# Engineering a nanobody against a polymerase nucleotidyl transferase domain-containing protein

The target was a polymerase nucleotidyl transferase domain-containing protein from Thermodesulfobacteriota.

Target sequence: MVTTHMTDIVHEFKQAVAAKYTVTDMWLFGSNARGDATEESDIDIFLQLADLTKDMEQDVYNMAYDLELKYDCLIDVILLSDAVVKTHSNHLPIYRNILREGVRL

Starting nanobody, numbered sequentially: QVKLQESGGGLVQPGESLTLSCAVSVRTESLVLQGWYRQAPGKQREMVASIDRRGRLTYLDSVKGRFTVSRDNTKNTVKLQMNSLKPEDTAIYYCNALQLYRRAFRDYWGQGTQVTVSS

Backbone model:
Amino acid sequence: MVTTHMTDIVHEFKQAVAAKYTVTDMWLFGSNARGDATEESDIDIFLQLADLTKDMEQDVYNMAYDLELKYDCLIDVILLSDAVVKTHSNHLPIYRNILREGVRL
Amino acid sequence: QVKLQESGGGLVQPGESLTLSCAVSVRTESLVLQGWYRQAPGKQREMVASIDRRGRLTYLDSVKGRFTVSRDNTKNTVKLQMNSLKPEDTAIYYCNALQLYRRAFRDYWGQGTQVTVSS
Repeated sequence: MVTTHMTDIVHEFKQAVAAKYTVTDMWLFGSNARGDATEESDIDIFLQLADLTKDMEQDVYNMAYDLELKYDCLIDVILLSDAVVKTHSNHLPIYRNILREGVRL
Repeated sequence: QVKLQESGGGLVQPGESLTLSCAVSVRTESLVLQGWYRQAPGKQREMVASIDRRGRLTYLDSVKGRFTVSRDNTKNTVKLQMNSLKPEDTAIYYCNALQLYRRAFRDYWGQGTQVTVSS
């Protein structure tokens, strides 16, 4: 079950990324999506961007880090591009798990 | 940077066989998924065969029983054995590798090798 505090954090993260980049999809996954998270659990985010470069990867990681410092939390972001999803989604187990169990943000 | 190089394409008659090979510049164990894709003129690129880290194989329905994908981790190569070739198999064949580097998926493609089956 997603808590109000975590909802605020992930919303702020989505806003930060969307201000600079085209976000195709963002999903919460892992224990927070299943509703069995503890206070020490990572916030697991699956982030799909229209395009993805190495500079963008670093920028997104920095945005997550800024929020980790602000809220004293751990954010684990997995990044991929539209091209990777189009090519591999039917054969990528983590993506299938996210579609089954994830909470779309 | 991961580099992929295909070889083994050519012109063949219907019913003949070809073996495509893909050399990978990194250890194949470091890749999440490797496979072969093809693109015929005027068509979208399609997955032909793939092999994941655990060795699970996936095939396009129309090539099942005729094509076999395999991996040799000692040579860092992935091969596609194509038997009973048909004119419909005519396409450029591409080697692909999917890497999860740190927390980002990275997709790599070879330059392609032409397979032409006479009609």

All structures and binding effects described here were computed, not measured.

## Step 1: L33V, N96T and L98I

The replacements L33V, N96T and L98I were predicted to be strongly deleterious. In the starting binder, Leu33 of CDR1 lay against target His91. In CDR3, Asn96 grazed target His88, and Leu98 nestled among target Val84, His88 and Leu92. The variant could not be placed reliably. All three new side chains branch close to the backbone, which may have spoiled the fit.

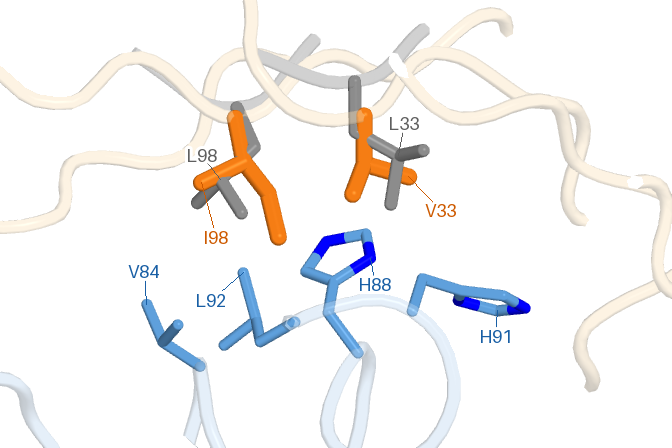
L98I and L33V near target Val84, His88, His91 and Leu92, with old side chains gray, new ones orange and target residues blue. The close-ups each come from a single predicted structure, whose polar contacts are dashed; some don't hold up in repeat predictions, and the text doesn't count them.

## Step 2: L33M and L98F

With L33M and L98F, predicted affinity decreased sharply. Both binder positions stayed hydrophobic, yet no dependable binding geometry emerged. Shape may therefore have mattered as well as hydrophobicity near target His88 and His91.

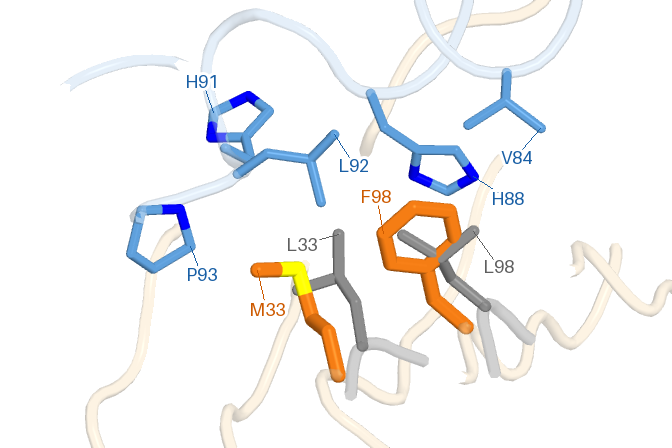
L98F and L33M beside target Val84, His88, His91 and Leu92.

## Step 3: R103H and A104L

The calculation strongly disfavored R103H with A104L. Binder Arg103 had formed a salt bridge with target Asp76 and a backbone hydrogen bond with target Leu79, while binder Ala104 touched target Glu57. The new contacts were too uncertain to explain the loss, and the starting design remained the running best.

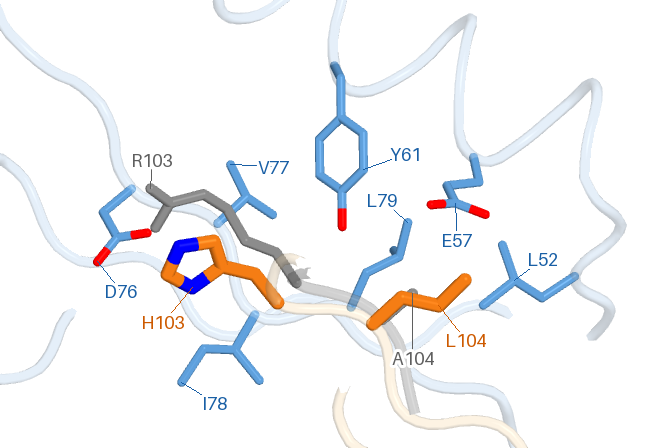
R103H and A104L near target Glu57, Asp76 and Leu79.

## Step 4: A104V and D107E

Predicted binding was improved by A104V and D107E, and this variant became the running best. Binder Val104 kept alanine's contact with target Glu57 and also reached target Tyr61 and Leu79. Binder Glu107, one methylene longer than aspartate, retained packing against target Val84 and a hydrogen bond to target His88, while adding a hydrogen bond to target Thr87.

Elsewhere, binder Arg103 gained a backbone hydrogen bond to target Tyr61, and binder Arg106 no longer sat close to the like charge of target Lys54, although binder Tyr37 lost its hydrogen bond to target His88. Fuller packing and longer polar reach plausibly helped, but neither replacement was tested alone.

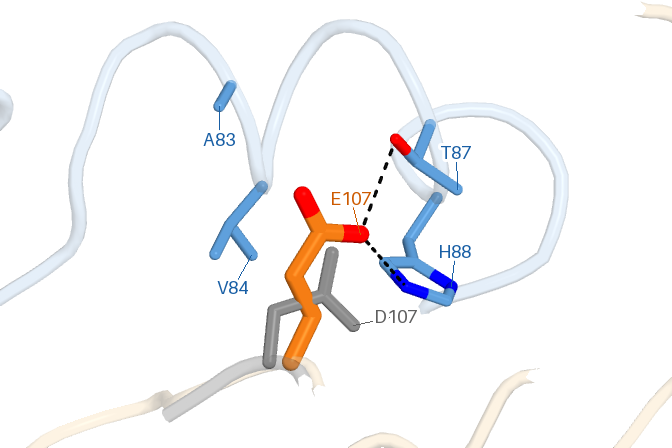
D107E beside target Val84, Thr87 and His88.

## Step 5: L33F and L98I

The pair L33F and L98I was computed to be highly unfavorable. Between them, the binder's two leucines had covered target Val84, His88, His91 and Leu92; their successors could not be positioned with confidence. As in step 1, isoleucine may have fitted poorly at position 98, although the accompanying replacement clouded that inference.

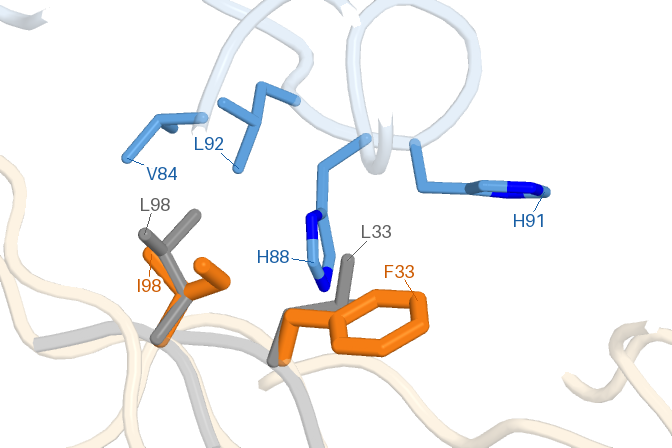
L98I and L33F near target Val84, His88, His91 and Leu92.

## Step 6: R103G and V104T

After R103G and V104T, predicted binding was greatly reduced. Binder Gly103 kept the backbone bond to target Leu79 but lost arginine's interactions with target Tyr61, Asp76 and Val77. Binder Thr104 still touched target Glu57 and Leu79, and hydrogen-bonded to target Tyr61 instead of packing against it. Threonine exchanges one of valine's methyl groups for a hydroxyl, which may have been costly to bury here.

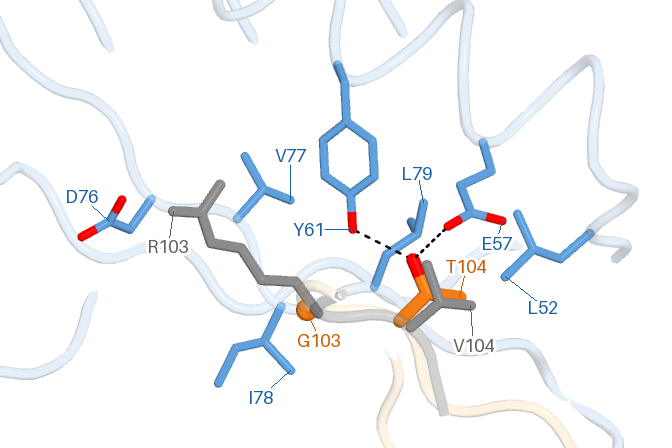
R103G and V104T near target Glu57, Tyr61, Asp76 and Leu79.

## Step 7: R103N, V104G and R106V

Together, R103N, V104G and R106V were predicted to be severely deleterious. No trustworthy complex was obtained. Glycine, however, could not supply the side-chain packing of binder Val104, and valine could not reproduce the salt bridge from binder Arg106 to target Glu57.

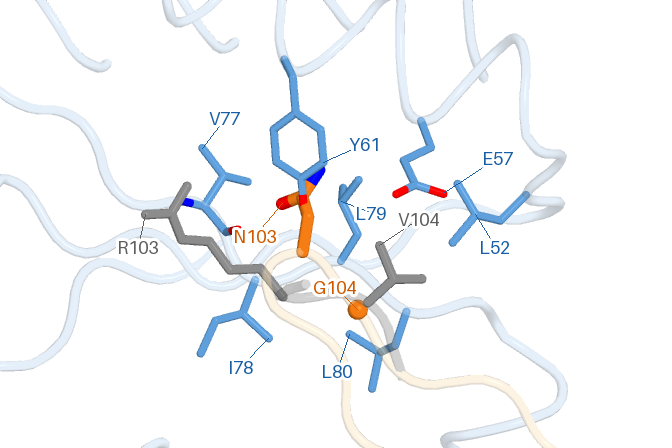
R103N and V104G overlaid on the earlier pose, near target Glu57, Tyr61 and Leu79.

## Step 8: L98Q, F105I and E107Y

Predicted affinity fell steeply with L98Q, F105I and E107Y. Binder Phe105 had rested in a hydrophobic patch formed by target Ile78, Leu80, Leu92 and Ile94. The new arrangement was uncertain, but isoleucine may have underfilled that patch, while the other replacements altered the binder's partners for target Val84 and His88.

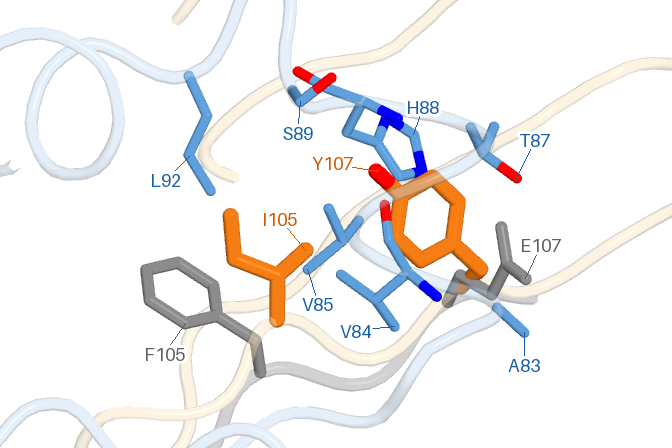
F105I and E107Y overlaid on the earlier pose, near target Val84, Thr87, His88 and Leu92.

## Step 9: N96E and E107D

The calculation disfavored N96E combined with the reversion E107D. Binder Glu96 hydrogen-bonded to target His88, as Asn96 did in the running best. The shorter Asp107 also held that histidine but lost target Val84 and Thr87, and binder residues 103 and 104 lost their contacts with target Tyr61. This was consistent with a benefit from glutamate's reach at position 107.

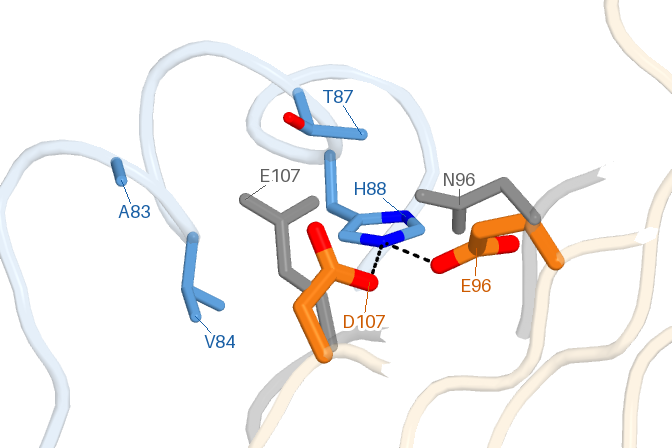
E107D and N96E beside target Val84, Thr87 and His88.

## Step 10: L33R, L98P and R106L

The set L33R, L98P and R106L was computed to be very unfavorable. Its binding mode was unresolved. Proline may have distorted the CDR3 backbone, and leucine at binder position 106 had no charge to pair with target Glu57.

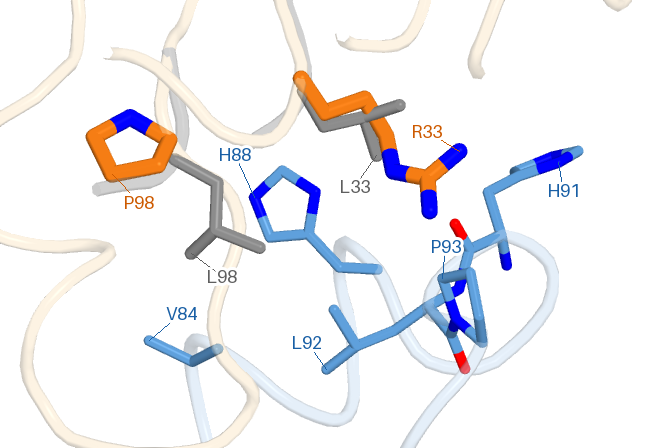
L33R and L98P overlaid on the earlier pose, near target His88, His91 and Leu92.

## Step 11: L33N, R54N and R103G

With L33N, R54N and R103G, predicted affinity increased, and all three joined the running best. Binder Asn33 kept contact with target His91 but not His88. Position 54, in CDR2, made no persistent target contact before or after. Binder Gly103 retained only the backbone bond to target Leu79. Meanwhile, binder Arg106 gained packing against target Lys54, and binder Leu98 lost target Val84.

These contacts did not readily explain the gain. They did indicate that the salt bridge to target Asp76 was dispensable here, making V104T the likelier culprit in step 6.

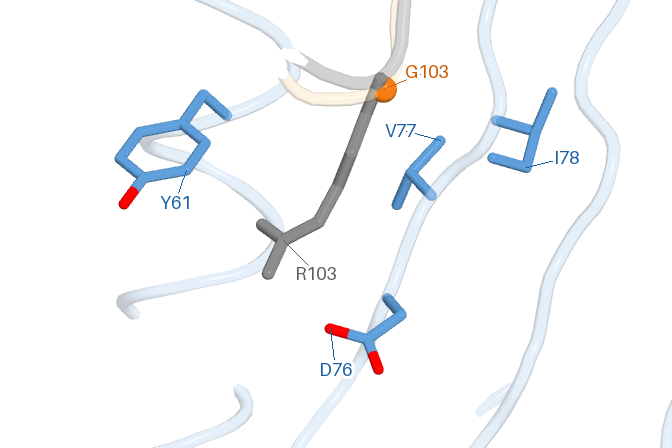
R103G beside target Tyr61, Asp76, Val77 and Ile78.

## Step 12: N96S, L98F and G103A

Predicted binding was much reduced by N96S, L98F and G103A. Binder Asn96 and Leu98 had both engaged target His88, and shortening one while enlarging the other may have upset that fit. Without a reliable model of the complex, the effect of alanine's added methyl group remained unclear.

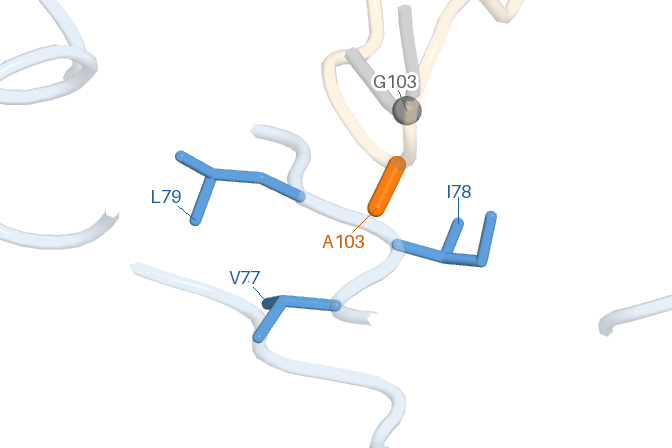
G103A overlaid on the earlier pose, near target Val77, Ile78 and Leu79.

## Step 13: S50L, N96Y and L98S

The combination S50L, N96Y and L98S was heavily disfavored by the calculation. Binder Ser50 of CDR2 had only brushed target His91. The variant's placement was doubtful, but a bulky Tyr96 and a small, polar Ser98 may have been poor substitutes for the binder's hydrogen bond and packing at target His88.

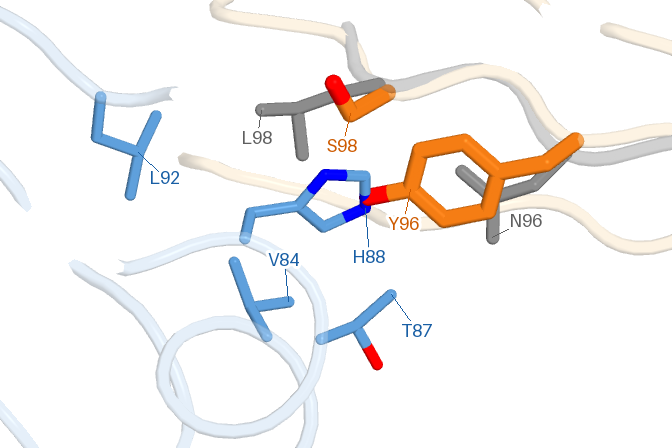
N96Y and L98S overlaid on the earlier pose, near target Val84, Thr87 and His88.

## Step 14: L98V, G103F and F105I

Introducing L98V, G103F and F105I caused a large decrease in predicted affinity. The binder lost side-chain volume facing target His88 and the hydrophobic patch, and gained a ring where only its backbone had bonded to target Leu79. Any of these could have contributed; the new contacts could not be assigned.

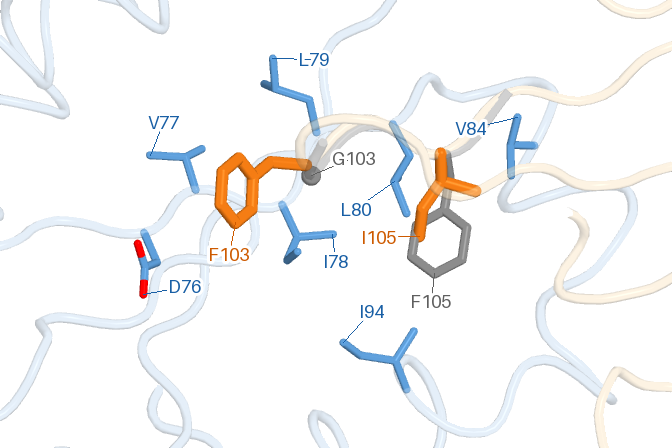
F105I and G103F near target Ile78, Leu79, Leu80 and Ile94.

## Step 15: N96G, F105Y and R106H

The replacements N96G, F105Y and R106H were predicted to be deleterious. Binder Tyr105 preserved phenylalanine's packing and its backbone bond to target Leu79. However, binder Gly96 lost the hydrogen bond to target His88, and His106 only skimmed target Glu57, giving up the salt bridge and the contact with target Lys54. Binder Tyr37 and Glu107 also lost hydrogen bonds to target Thr87. These polar losses offered a likelier explanation than the altered ring.

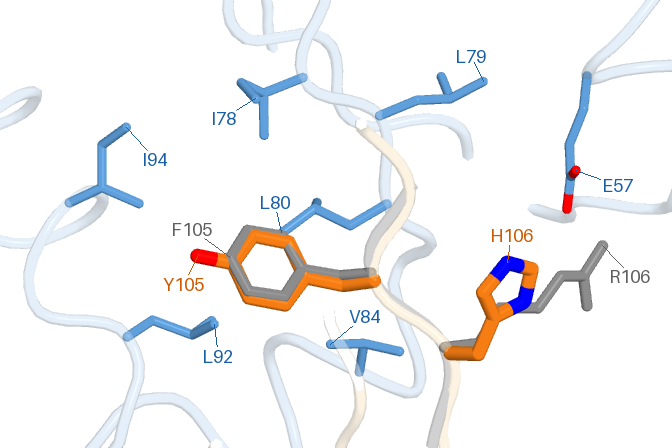
F105Y and R106H near target Glu57, Ile78, Leu80, Leu92 and Ile94.

## Step 16: N96K and F105I

N96K with F105I was computed to be strongly unfavorable. As with the earlier Ile105 variants, no convincing complex emerged, suggesting that the target's hydrophobic patch preferred an aromatic ring. A long, charged lysine near target His88 may also have interfered.

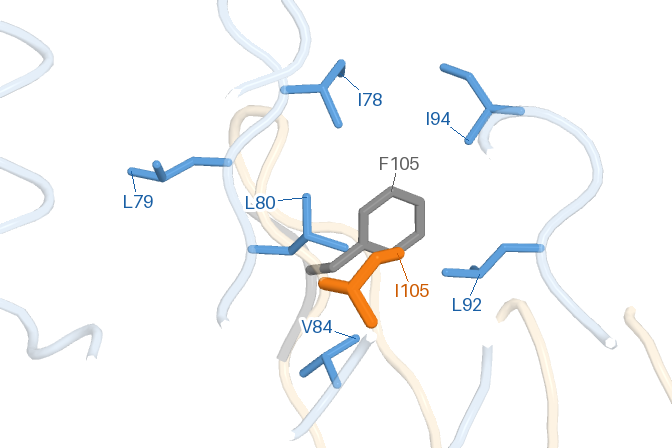
F105I overlaid on the earlier pose, near target Ile78, Leu80, Leu92 and Ile94.

## Step 17: G103I and V104H

Predicted binding dropped sharply with G103I and V104H. Binder Gly103 and Val104 had both engaged target Leu79, which lies in a strand. Larger side chains might have hindered that close approach, although the variant's geometry was too uncertain to tell.

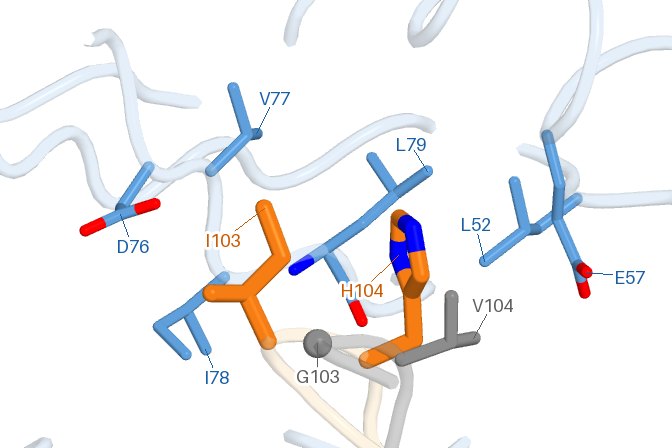
V104H and G103I overlaid on the earlier pose, near target Glu57, Asp76 and Leu79.

## Step 18: V104H and E107L

The calculation strongly disfavored V104H paired with E107L. The binder could not be located reliably on the target. Histidine was larger and more polar than the valine that had touched target Leu79, and leucine could not make glutamate's hydrogen bonds to target Thr87 and His88.

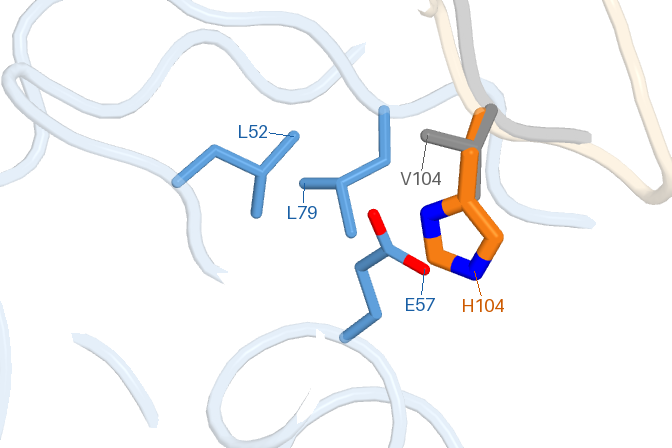
V104H overlaid on the earlier pose, near target Leu52, Glu57 and Leu79.

## Step 19: R106K and E107H

R106K and E107H were together predicted to be highly deleterious. The resulting contacts were uncertain. Lysine kept the positive charge but may not have matched arginine's geometry at target Glu57, while histidine lacked the carboxylate that had faced target Thr87 and His88.

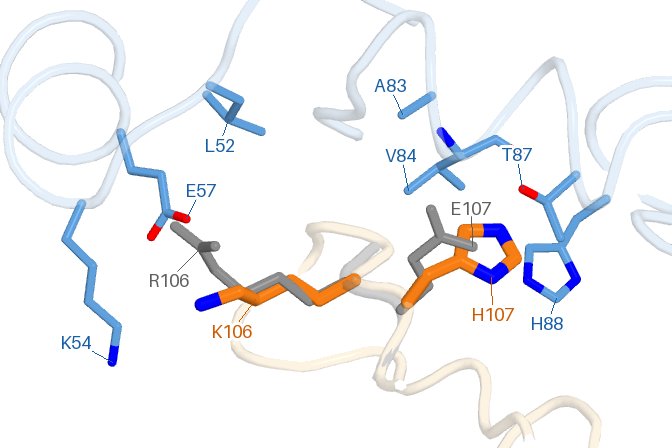
E107H and R106K overlaid on the earlier pose, near target Lys54, Glu57, Thr87 and His88.

## The resulting design: L33N, R54N, R103G, A104V and D107E

The overall best design combined the replacements from steps 4 and 11. Its predicted binding was greatly improved over the start, and its interface was modelled with moderate confidence.

Final sequence: QVKLQESGGGLVQPGESLTLSCAVSVRTESLVNQGWYRQAPGKQREMVASIDRNGRLTYLDSVKGRFTVSRDNTKNTVKLQMNSLKPEDTAIYYCNALQLYRGVFREYWGQGTQVTVSS

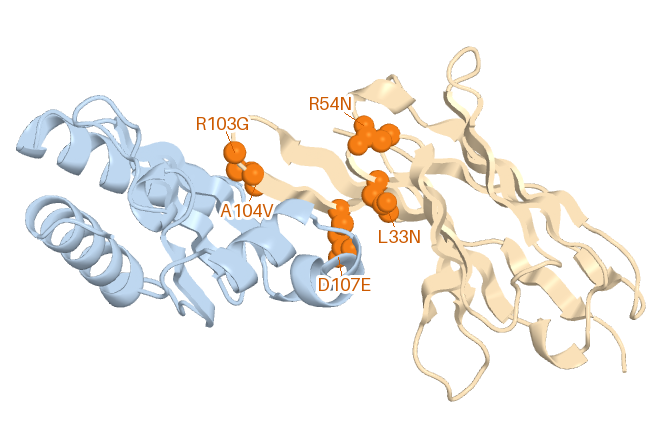
The whole final complex, with the target pale blue, the binder pale orange and side chains that differ from the start as orange spheres.

## What the predictions favored

CDR3 carried most of the interface, with binder residues 103 and 105 bonding backbone to backbone with target Leu79. Glycine sufficed at position 103. The predictions favored a compact, nonpolar Val104 against target Glu57 and Leu79, an aromatic Phe105 in the target's hydrophobic patch, and Arg106 paired with target Glu57.

Around target Thr87 and His88, they favored hydrogen bonds from binder Asn96 and Glu107 and packing from Leu98, supported by framework Tyr37 and Trp109. Binder position 33 accommodated either leucine or asparagine against target His91.

The predictions argued against replacing binder Leu98, placing isoleucine at 105, putting polar residues or glycine at 104, and giving up Asn96, Arg106 or Glu107. Because every step combined replacements, these preferences for individual positions remained inferences.